# Changing a minibinder against S-adenosylmethionine decarboxylase proenzyme

The target is S-adenosylmethionine decarboxylase proenzyme from Pseudomonas.

Target sequence: MNPNANAFFGRHTLGELYQIAPEKLNDLDALTQLLCAASAEAGATVCGTLTKRFEPQGATVLVMLEESHASFHTYPEHGALFLDIFTCGTTCDPVKAFDYICSNLGCDVRAMKIVERGATQASPHLPASHAAPVVRHQTESVDP

Starting binder sequence: SSYFEKLLEALKDMFNENKEEGKLTPKVLENLVSFALSFGELAAEEDPELGKAFVETAKDFKRKS

Co-folded model of the target and the binder:
Amino acid sequence: MNPNANAFFGRHTLGELYQIAPEKLNDLDALTQLLCAASAEAGATVCGTLTKRFEPQGATVLVMLEESHASFHTYPEHGALFLDIFTCGTTCDPVKAFDYICSNLGCDVRAMKIVERGATQASPHLPASHAAPVVRHQTESVDP
Amino acid sequence: SSYFEKLLEALKDMFNENKEEGKLTPKVLENLVSFALSFGELAAEEDPELGKAFVETAKDFKRKS
């Protein structure tokens, strides 16, 4: 039987980035461009963006991807950015997007957590990837 | 935690601002609803009432558009 690993599957890559220069965390245009570029680095197609600036500072950026999404939420007062890159299937590489974002922001302290959604992890290993933690050992498979 | 609460606030503000500016196109509305529902599923894992709030917000977006 052809594997159903991609029949219905999504992955949230949740990131917390710290020690970022506050001016970068208030630059809504640059943040939007960065999230779009990082999403493309992960193999996703950008379909639209929505943004909100907060007073006295901080921003939220939402990027709609084909069948998924990505977001930034910034806390300039803490030098921090929280992100979520939700991707469908296994063809996207959210670790690559995470690394791209970190490199462009110049953050010194980071944390990452992966939350998987949908059908089973019949092949639970991730592609040979870098030091990003893998937080889920799935339960047993679910037949489609 | 506070991430999802701020995100919910941002979605509501984005809806209201786009509606007030006459920029609440069908595509923008569709995106806002999709964001609210998708994030609601994740938020519900931490706080079911917060997840419910996202779902109700998505319904409100459709109702008020």

All structures and binding effects described here are computed predictions, and none has been measured by experiment.

## Design 1: N31Y and F35K

The first design makes the changes N31Y and F35K in the binder's second helix. The predicted outcome is no change in affinity. Neither this design nor the starting binder can be placed reliably on the target, so there are no contacts to compare. The starting binder remains the parent, the best design so far and the basis for the next.

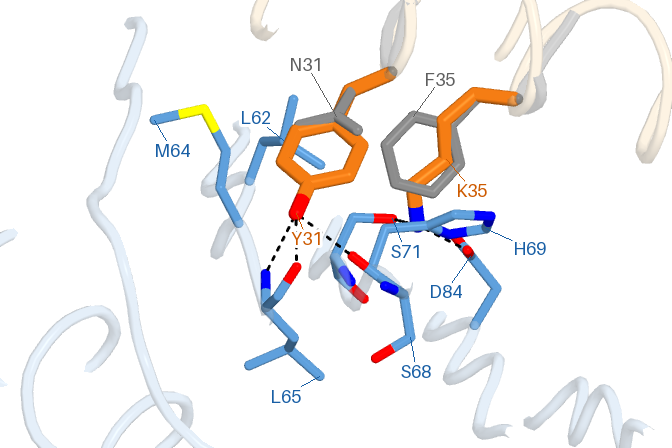
N31Y and F35K with target L62, M64, H69 and D84, the old binder overlaid on the new pose, with old side chains gray, new ones orange and target residues blue. In every panel, a dashed line is a polar contact in that particular model; only those that persist from model to model count as bonds in the text.

## Design 2: E41L and E45D

Here E41L and E45D, also in helix 2, are examined. Predicted binding is unaffected. Removing one negative charge and shortening another acidic side chain still leaves the binder's placement uncertain, and neither change is kept.

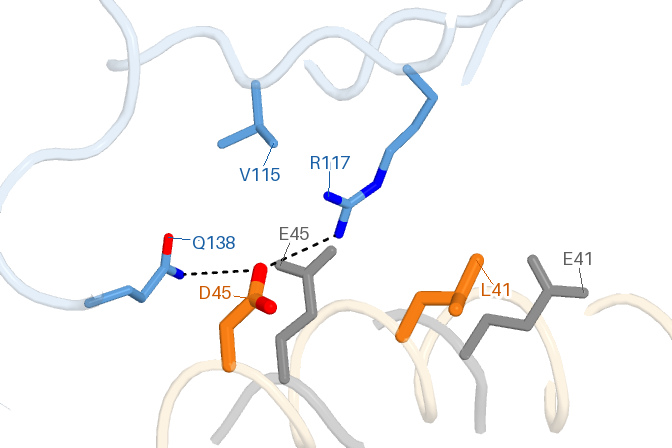
E41L and E45D with target V115, R117 and Q138.

## Design 3: N31F

Swapping in N31F is expected to make a stronger binder. The complex now has a well-defined arrangement, with binder F31 against L50, L62, V63, M64 and H69 on the target's strands. This patch is largely hydrophobic, so a phenyl ring probably anchors the helix where a small polar amide could not. This design becomes the parent.

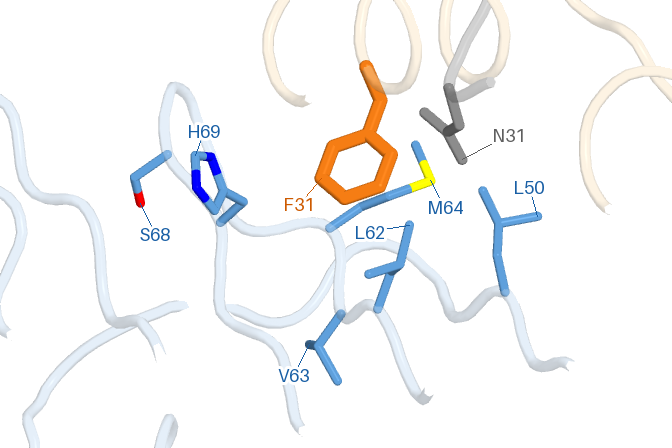
N31F with target L50, L62, V63, M64 and H69.

## Design 4: L32W

Against the target, the L32W variant is predicted to perform worse than the parent. Binder L32 rests against target L50, whereas with tryptophan the binder no longer has a dependable placement. The bulky indole may be hard to accommodate beside binder F31. Leucine stays.

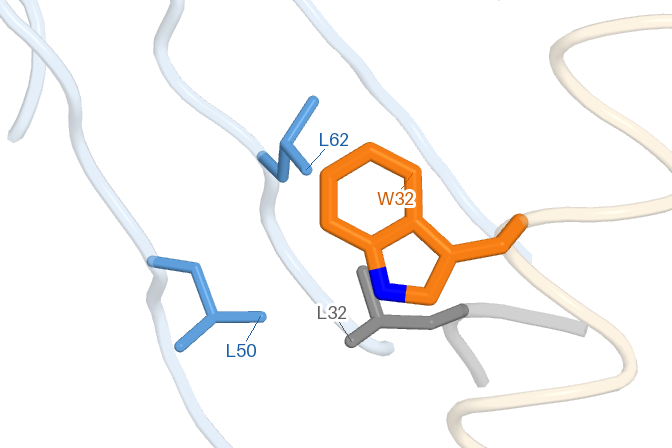
L32W with target L50 and L62.

## Design 5: Y3H

For Y3H, in helix 1, the prediction is unchanged affinity. Binder Y3 lies against target H73, Y75 and F82. Histidine keeps the H73 and F82 contacts and meets Y75 through a backbone hydrogen bond, suggesting that one flat ring can stand in for another. The parent is retained.

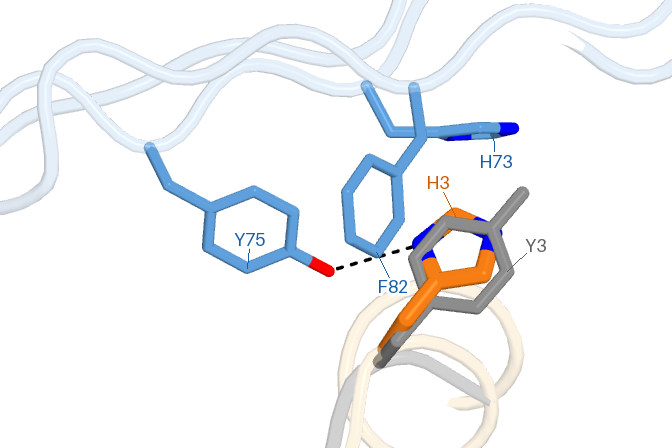
Y3H with target H73, Y75 and F82.

## Design 6: F31M

This design examines F31M. Modelled binding is about the same. Methionine keeps the ring's contacts with target L50 and M64 but trades L62, V63 and H69 for G48 and T49. Elsewhere, binder E17 reaches target K52 and binder F35 leaves target S71. Another sizeable nonpolar side chain apparently serves as well, but F31 stays.

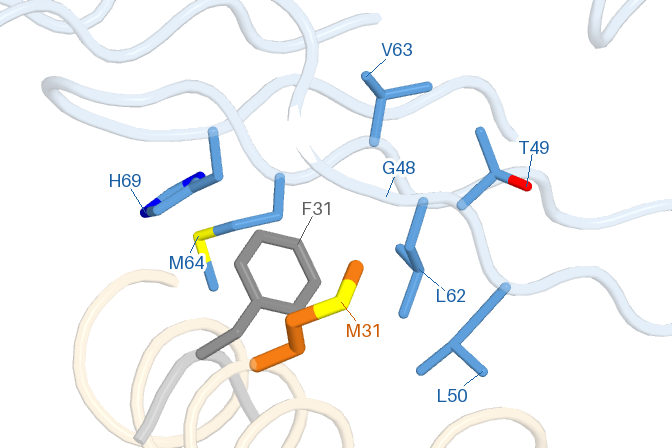
F31M with target G48, T49, L50, L62 and M64.

## Design 7: Y3W, E9Q and A10S

Introducing Y3W, E9Q and A10S into helix 1 is predicted to leave an equally good binder. W3 holds target H73 and F82 but loses Y75, and Q9 gives up target F54. S10 keeps alanine's contacts with target F54 and T60 and adds a hydrogen bond to T60, while binder K27 meets target M64. Gains and losses may cancel, and nothing is carried forward.

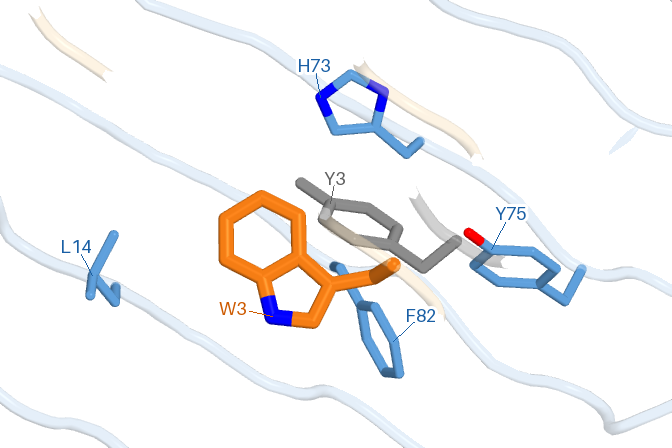
Y3W with target L14, H73, Y75 and F82.

## Design 8: L7M

The L7M variant is computed to perform far better than the parent. In helix 1, L7 only grazes target H73, whereas M7 settles against target T60 and L62. Binder S38 also gains a hydrogen bond to target H69. The longer, unbranched methionine probably reaches a part of the sheet that leucine cannot. This design is the new parent.

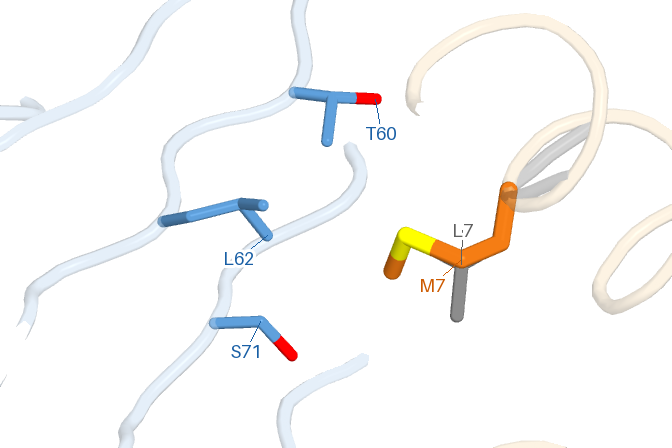
L7M with target T60, L62 and S71, the old binder overlaid on the new pose.

## Design 9: G51F

The next change is G51F, in helix 3. The predicted outcome is no change in affinity. Neither residue makes lasting contact with the target, so the added ring seems to offer nothing to the interface. The hydrogen bond from binder S38 to target H69 disappears without evident cost. G51 stays.

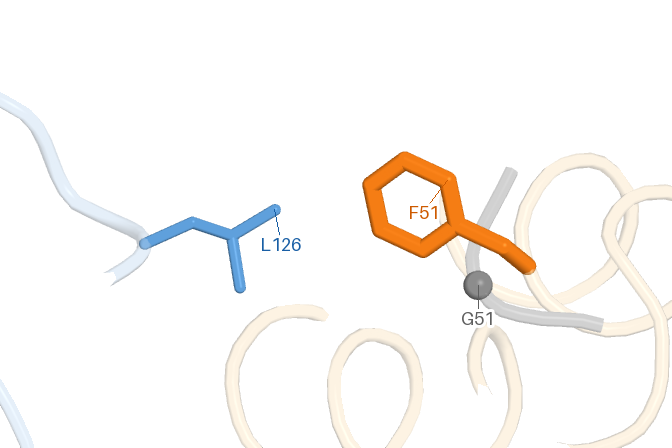
G51F with target L126.

## Design 10: S38N and F39K

Here S38N and F39K are examined together in helix 2. Predicted binding is greatly enhanced. N38 keeps serine's hydrogen bond to target H69 and adds close contact with H69 and F86. K39 forms a salt bridge with target D84, which F39 merely lay against, while binder M7 loses target L62.

A positive amine is a natural partner for a carboxylate, but this design alone cannot divide the credit between the changes. Both are carried forward.

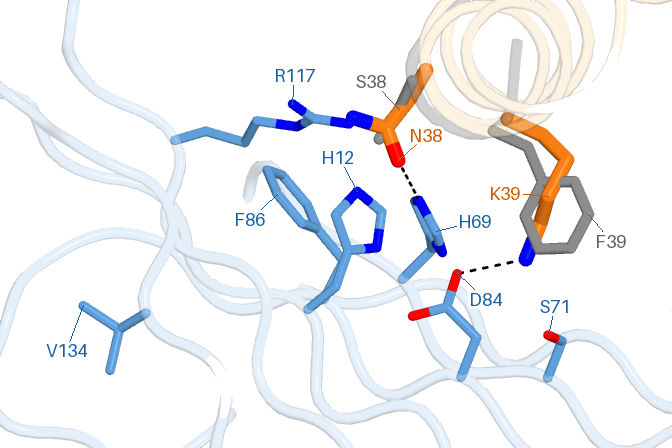
S38N and F39K with target H69, D84 and F86.

## Design 11: Y3N, E17D and N38W

Swapping in Y3N, E17D and N38W is expected to leave a much weaker binder. N3 loses target H73, though it keeps F82 and makes a backbone hydrogen bond to Y75. W38 touches target H12 and F86 but forfeits H69 and its hydrogen bond. D17 turns a glancing contact with target K52 into a salt bridge, as binder A10 leaves that lysine and binder M7 regains target L62.

Losing the ring at binder position 3 or the hydrogen bond at 38 could outweigh the new charge pair. The parent stands.

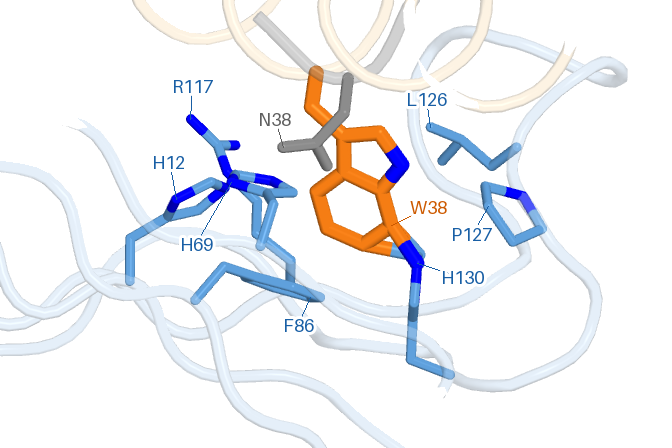
N38W with target H12, H69 and F86.

## Design 12: K6D, K27R and N38S

The variant with K6D, K27R and N38S is predicted to outperform the parent. In helix 1, D6 keeps lysine's contacts with target H73 and Y75 and adds a hydrogen bond to Y75. In helix 2, R27 touches target M64 as lysine did, and S38 gives up target F86 but hydrogen-bonds to H12 as well as H69.

Binder M7 and F31 gain target H73 and V63, respectively, while binder E9 and A10 lose target F54 and K52. The added hydrogen bonds may explain the gain, though no change is isolated here. All three enter the parent.

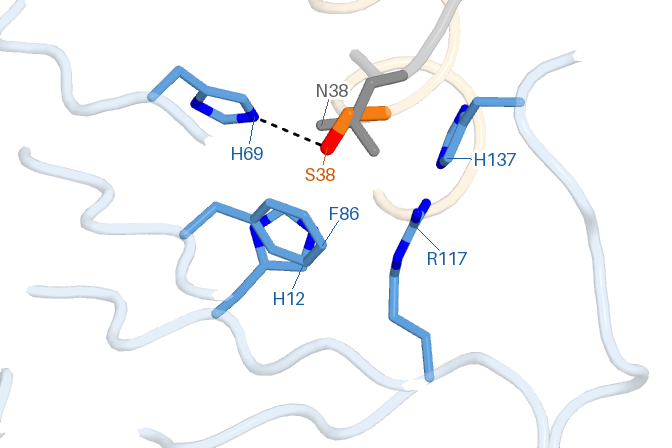
N38S with target H12, H69 and F86.

## Design 13: F31S

For F31S, the predicted outcome is a loss of affinity. Of the target patch that phenylalanine covers, serine reaches only M64. Binder R27 also leaves that methionine, and binder S38 loses its hydrogen bond to target H12 and its close fit against H69. A small polar side chain probably leaves the hydrophobic surface uncovered. F31 is retained.

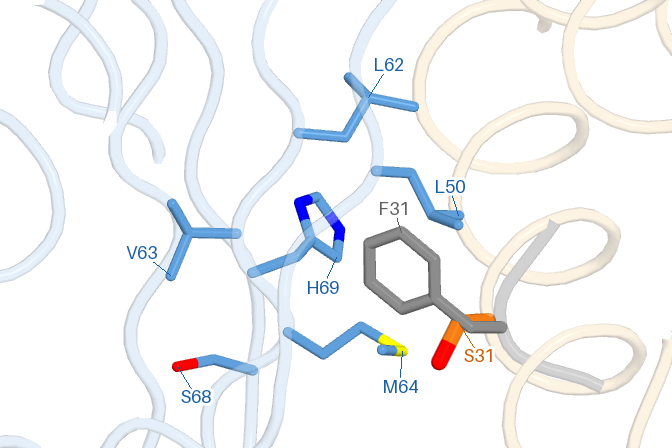
F31S with target L50, L62, V63, M64 and H69.

## Design 14: Y3L

Here the change under examination is Y3L. Modelled binding is sharply diminished. Leucine keeps tyrosine's contacts with target H73 and F82 and adds Y75, so its own contacts do not explain the result. Nearby, binder D6 loses target H73 and binder M7 loses target T60, although binder K39 fits more closely against target D84.

Since histidine and tryptophan are tolerated in earlier designs, a flat ring may help seat helix 1. Y3 stays.

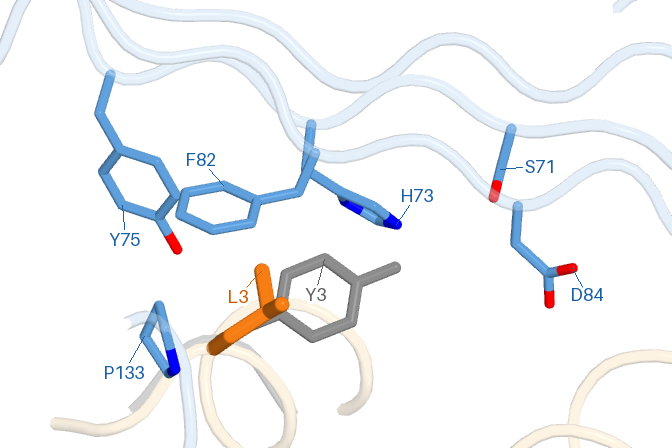
Y3L with target H73, Y75 and F82.

## Design 15: M7E and K39F

Introducing M7E and K39F is predicted to give a far weaker binder. E7 hydrogen-bonds to target H73 but loses methionine's snug contact with T60 and H73. F39 touches target D84 without the salt bridge. Binder D6 and S38 also lose target H73 and H69, respectively. Placing a charge at position 7 and removing the charge pair at 39 may each be costly, and neither change is kept.

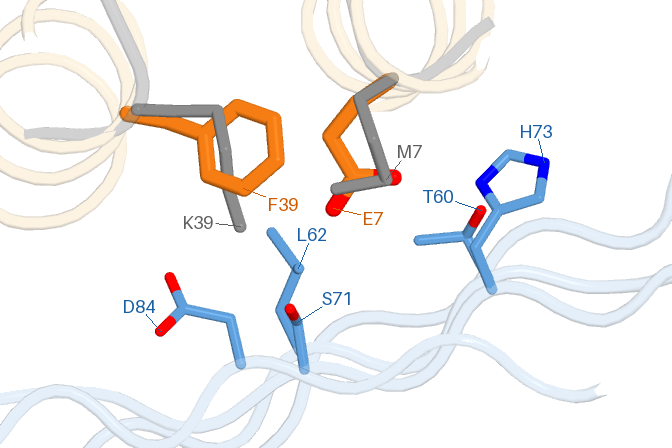
M7E and K39F with target T60, H73 and D84.

## Design 16: S38N

The S38N variant is computed to perform on par with the parent. Both residues hydrogen-bond to target H12 and H69. Asparagine adds contact with target F86, while binder F31 loses target V63. S38 stays.

Because this exchange is neutral alone, the gain in design 10 probably comes from F39K, and that in design 12 from K6D, K27R or both, although the surrounding sequences differ.

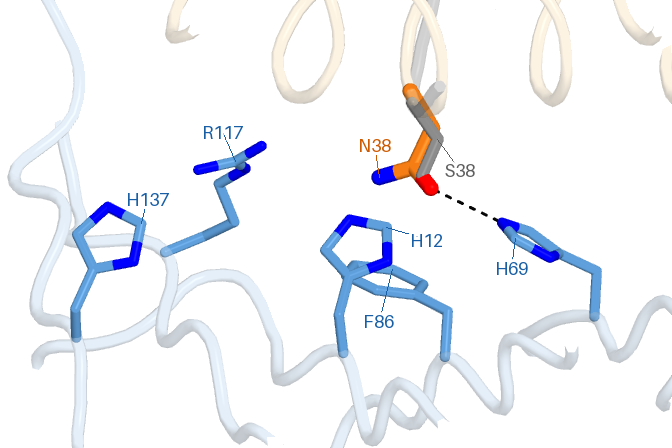
S38N with target H12, H69 and F86.

## Design 17: F31Y and L32Y

This design combines F31Y and L32Y. The predicted outcome is a large loss of affinity. Y32 touches target L50 as leucine does, but Y31 leaves most of the hydrophobic patch, lying against target M64 and L65 and hydrogen-bonding to the L65 backbone. Binder R27, F35 and S38 lose close contacts, although binder K39 gains interactions with target S71 and D84.

The hydroxyl may draw ring 31 out of place, or bulk at 32 may interfere, as suspected for L32W. Both changes are dropped.

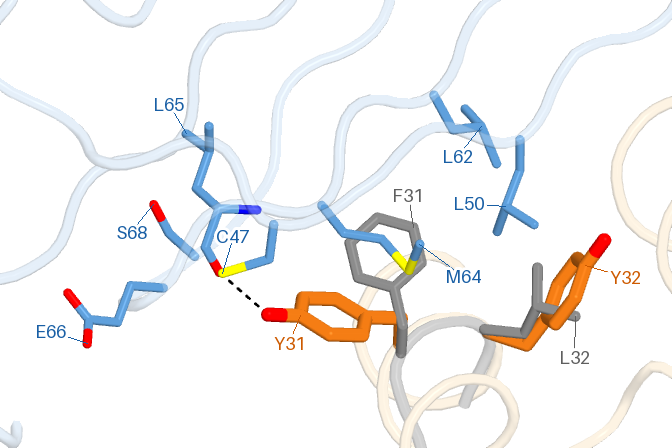
F31Y and L32Y with target L50, L62, M64 and L65.

## Design 18: K62Q

Here K62Q, in the binder's third helix, is examined. Predicted binding is unaffected. Neither lysine nor glutamine engages the target consistently, which probably explains why the charge matters little. The parent is retained.

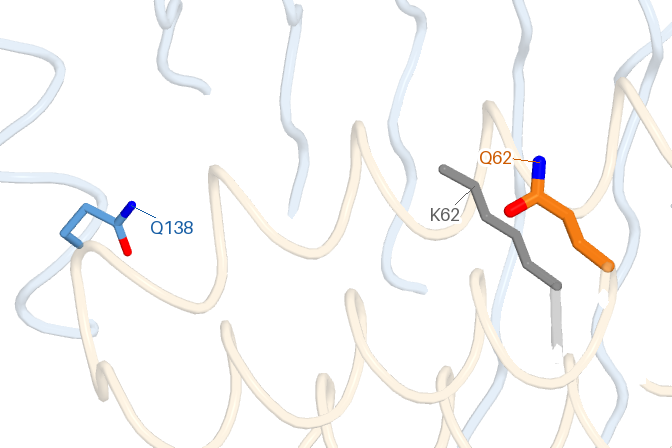
K62Q with target Q138.

## The design with K6D, L7M, K27R, N31F and F39K

The best design overall is design 12. It has a confidently modelled interface and is predicted to bind far better than the starting binder.

Final sequence: SSYFEDMLEALKDMFNENKEEGKLTPRVLEFLVSFALSKGELAAEEDPELGKAFVETAKDFKRKS

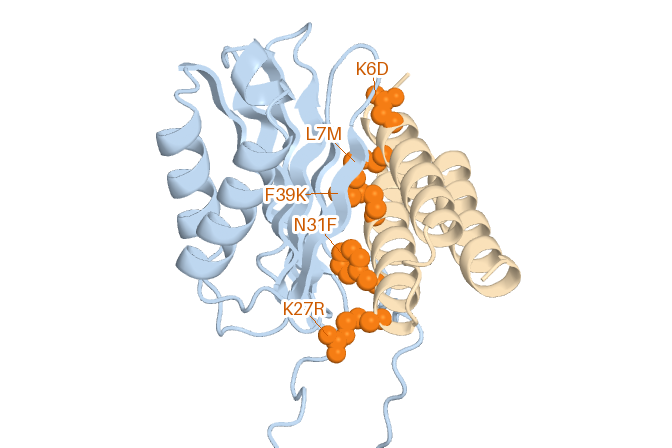
The whole final complex, with the target pale blue, the binder pale orange and side chains that differ from the start as orange spheres.

## What this target wants from a binder

The predictions favor two helices laid across the target's strands. Binder position 31 needs a sizeable nonpolar side chain, phenylalanine or methionine, for the patch around target L50 and M64. Methionine suits binder position 7, near target T60, and an aromatic ring suits position 3, against target H73 and F82. Binder M14, F35 and L42 add further nonpolar contact, though none is tested alone.

Among polar residues, the predictions favor lysine at binder position 39 to pair with target D84, and serine or asparagine at 38 to hydrogen-bond with target H12 and H69. Binder D6 and R27 are supported only as a pair.

The predictions argue against serine at binder position 31, leucine at 3 and tryptophan at 32. Asparagine at 3, glutamate at 7, tyrosine at 31 or 32, tryptophan at 38 and phenylalanine at 39 are also suspect, on evidence from combined changes. The changes in helix 3 make no appreciable difference, so the predicted gains lie in matching the faces of helices 1 and 2 to the target.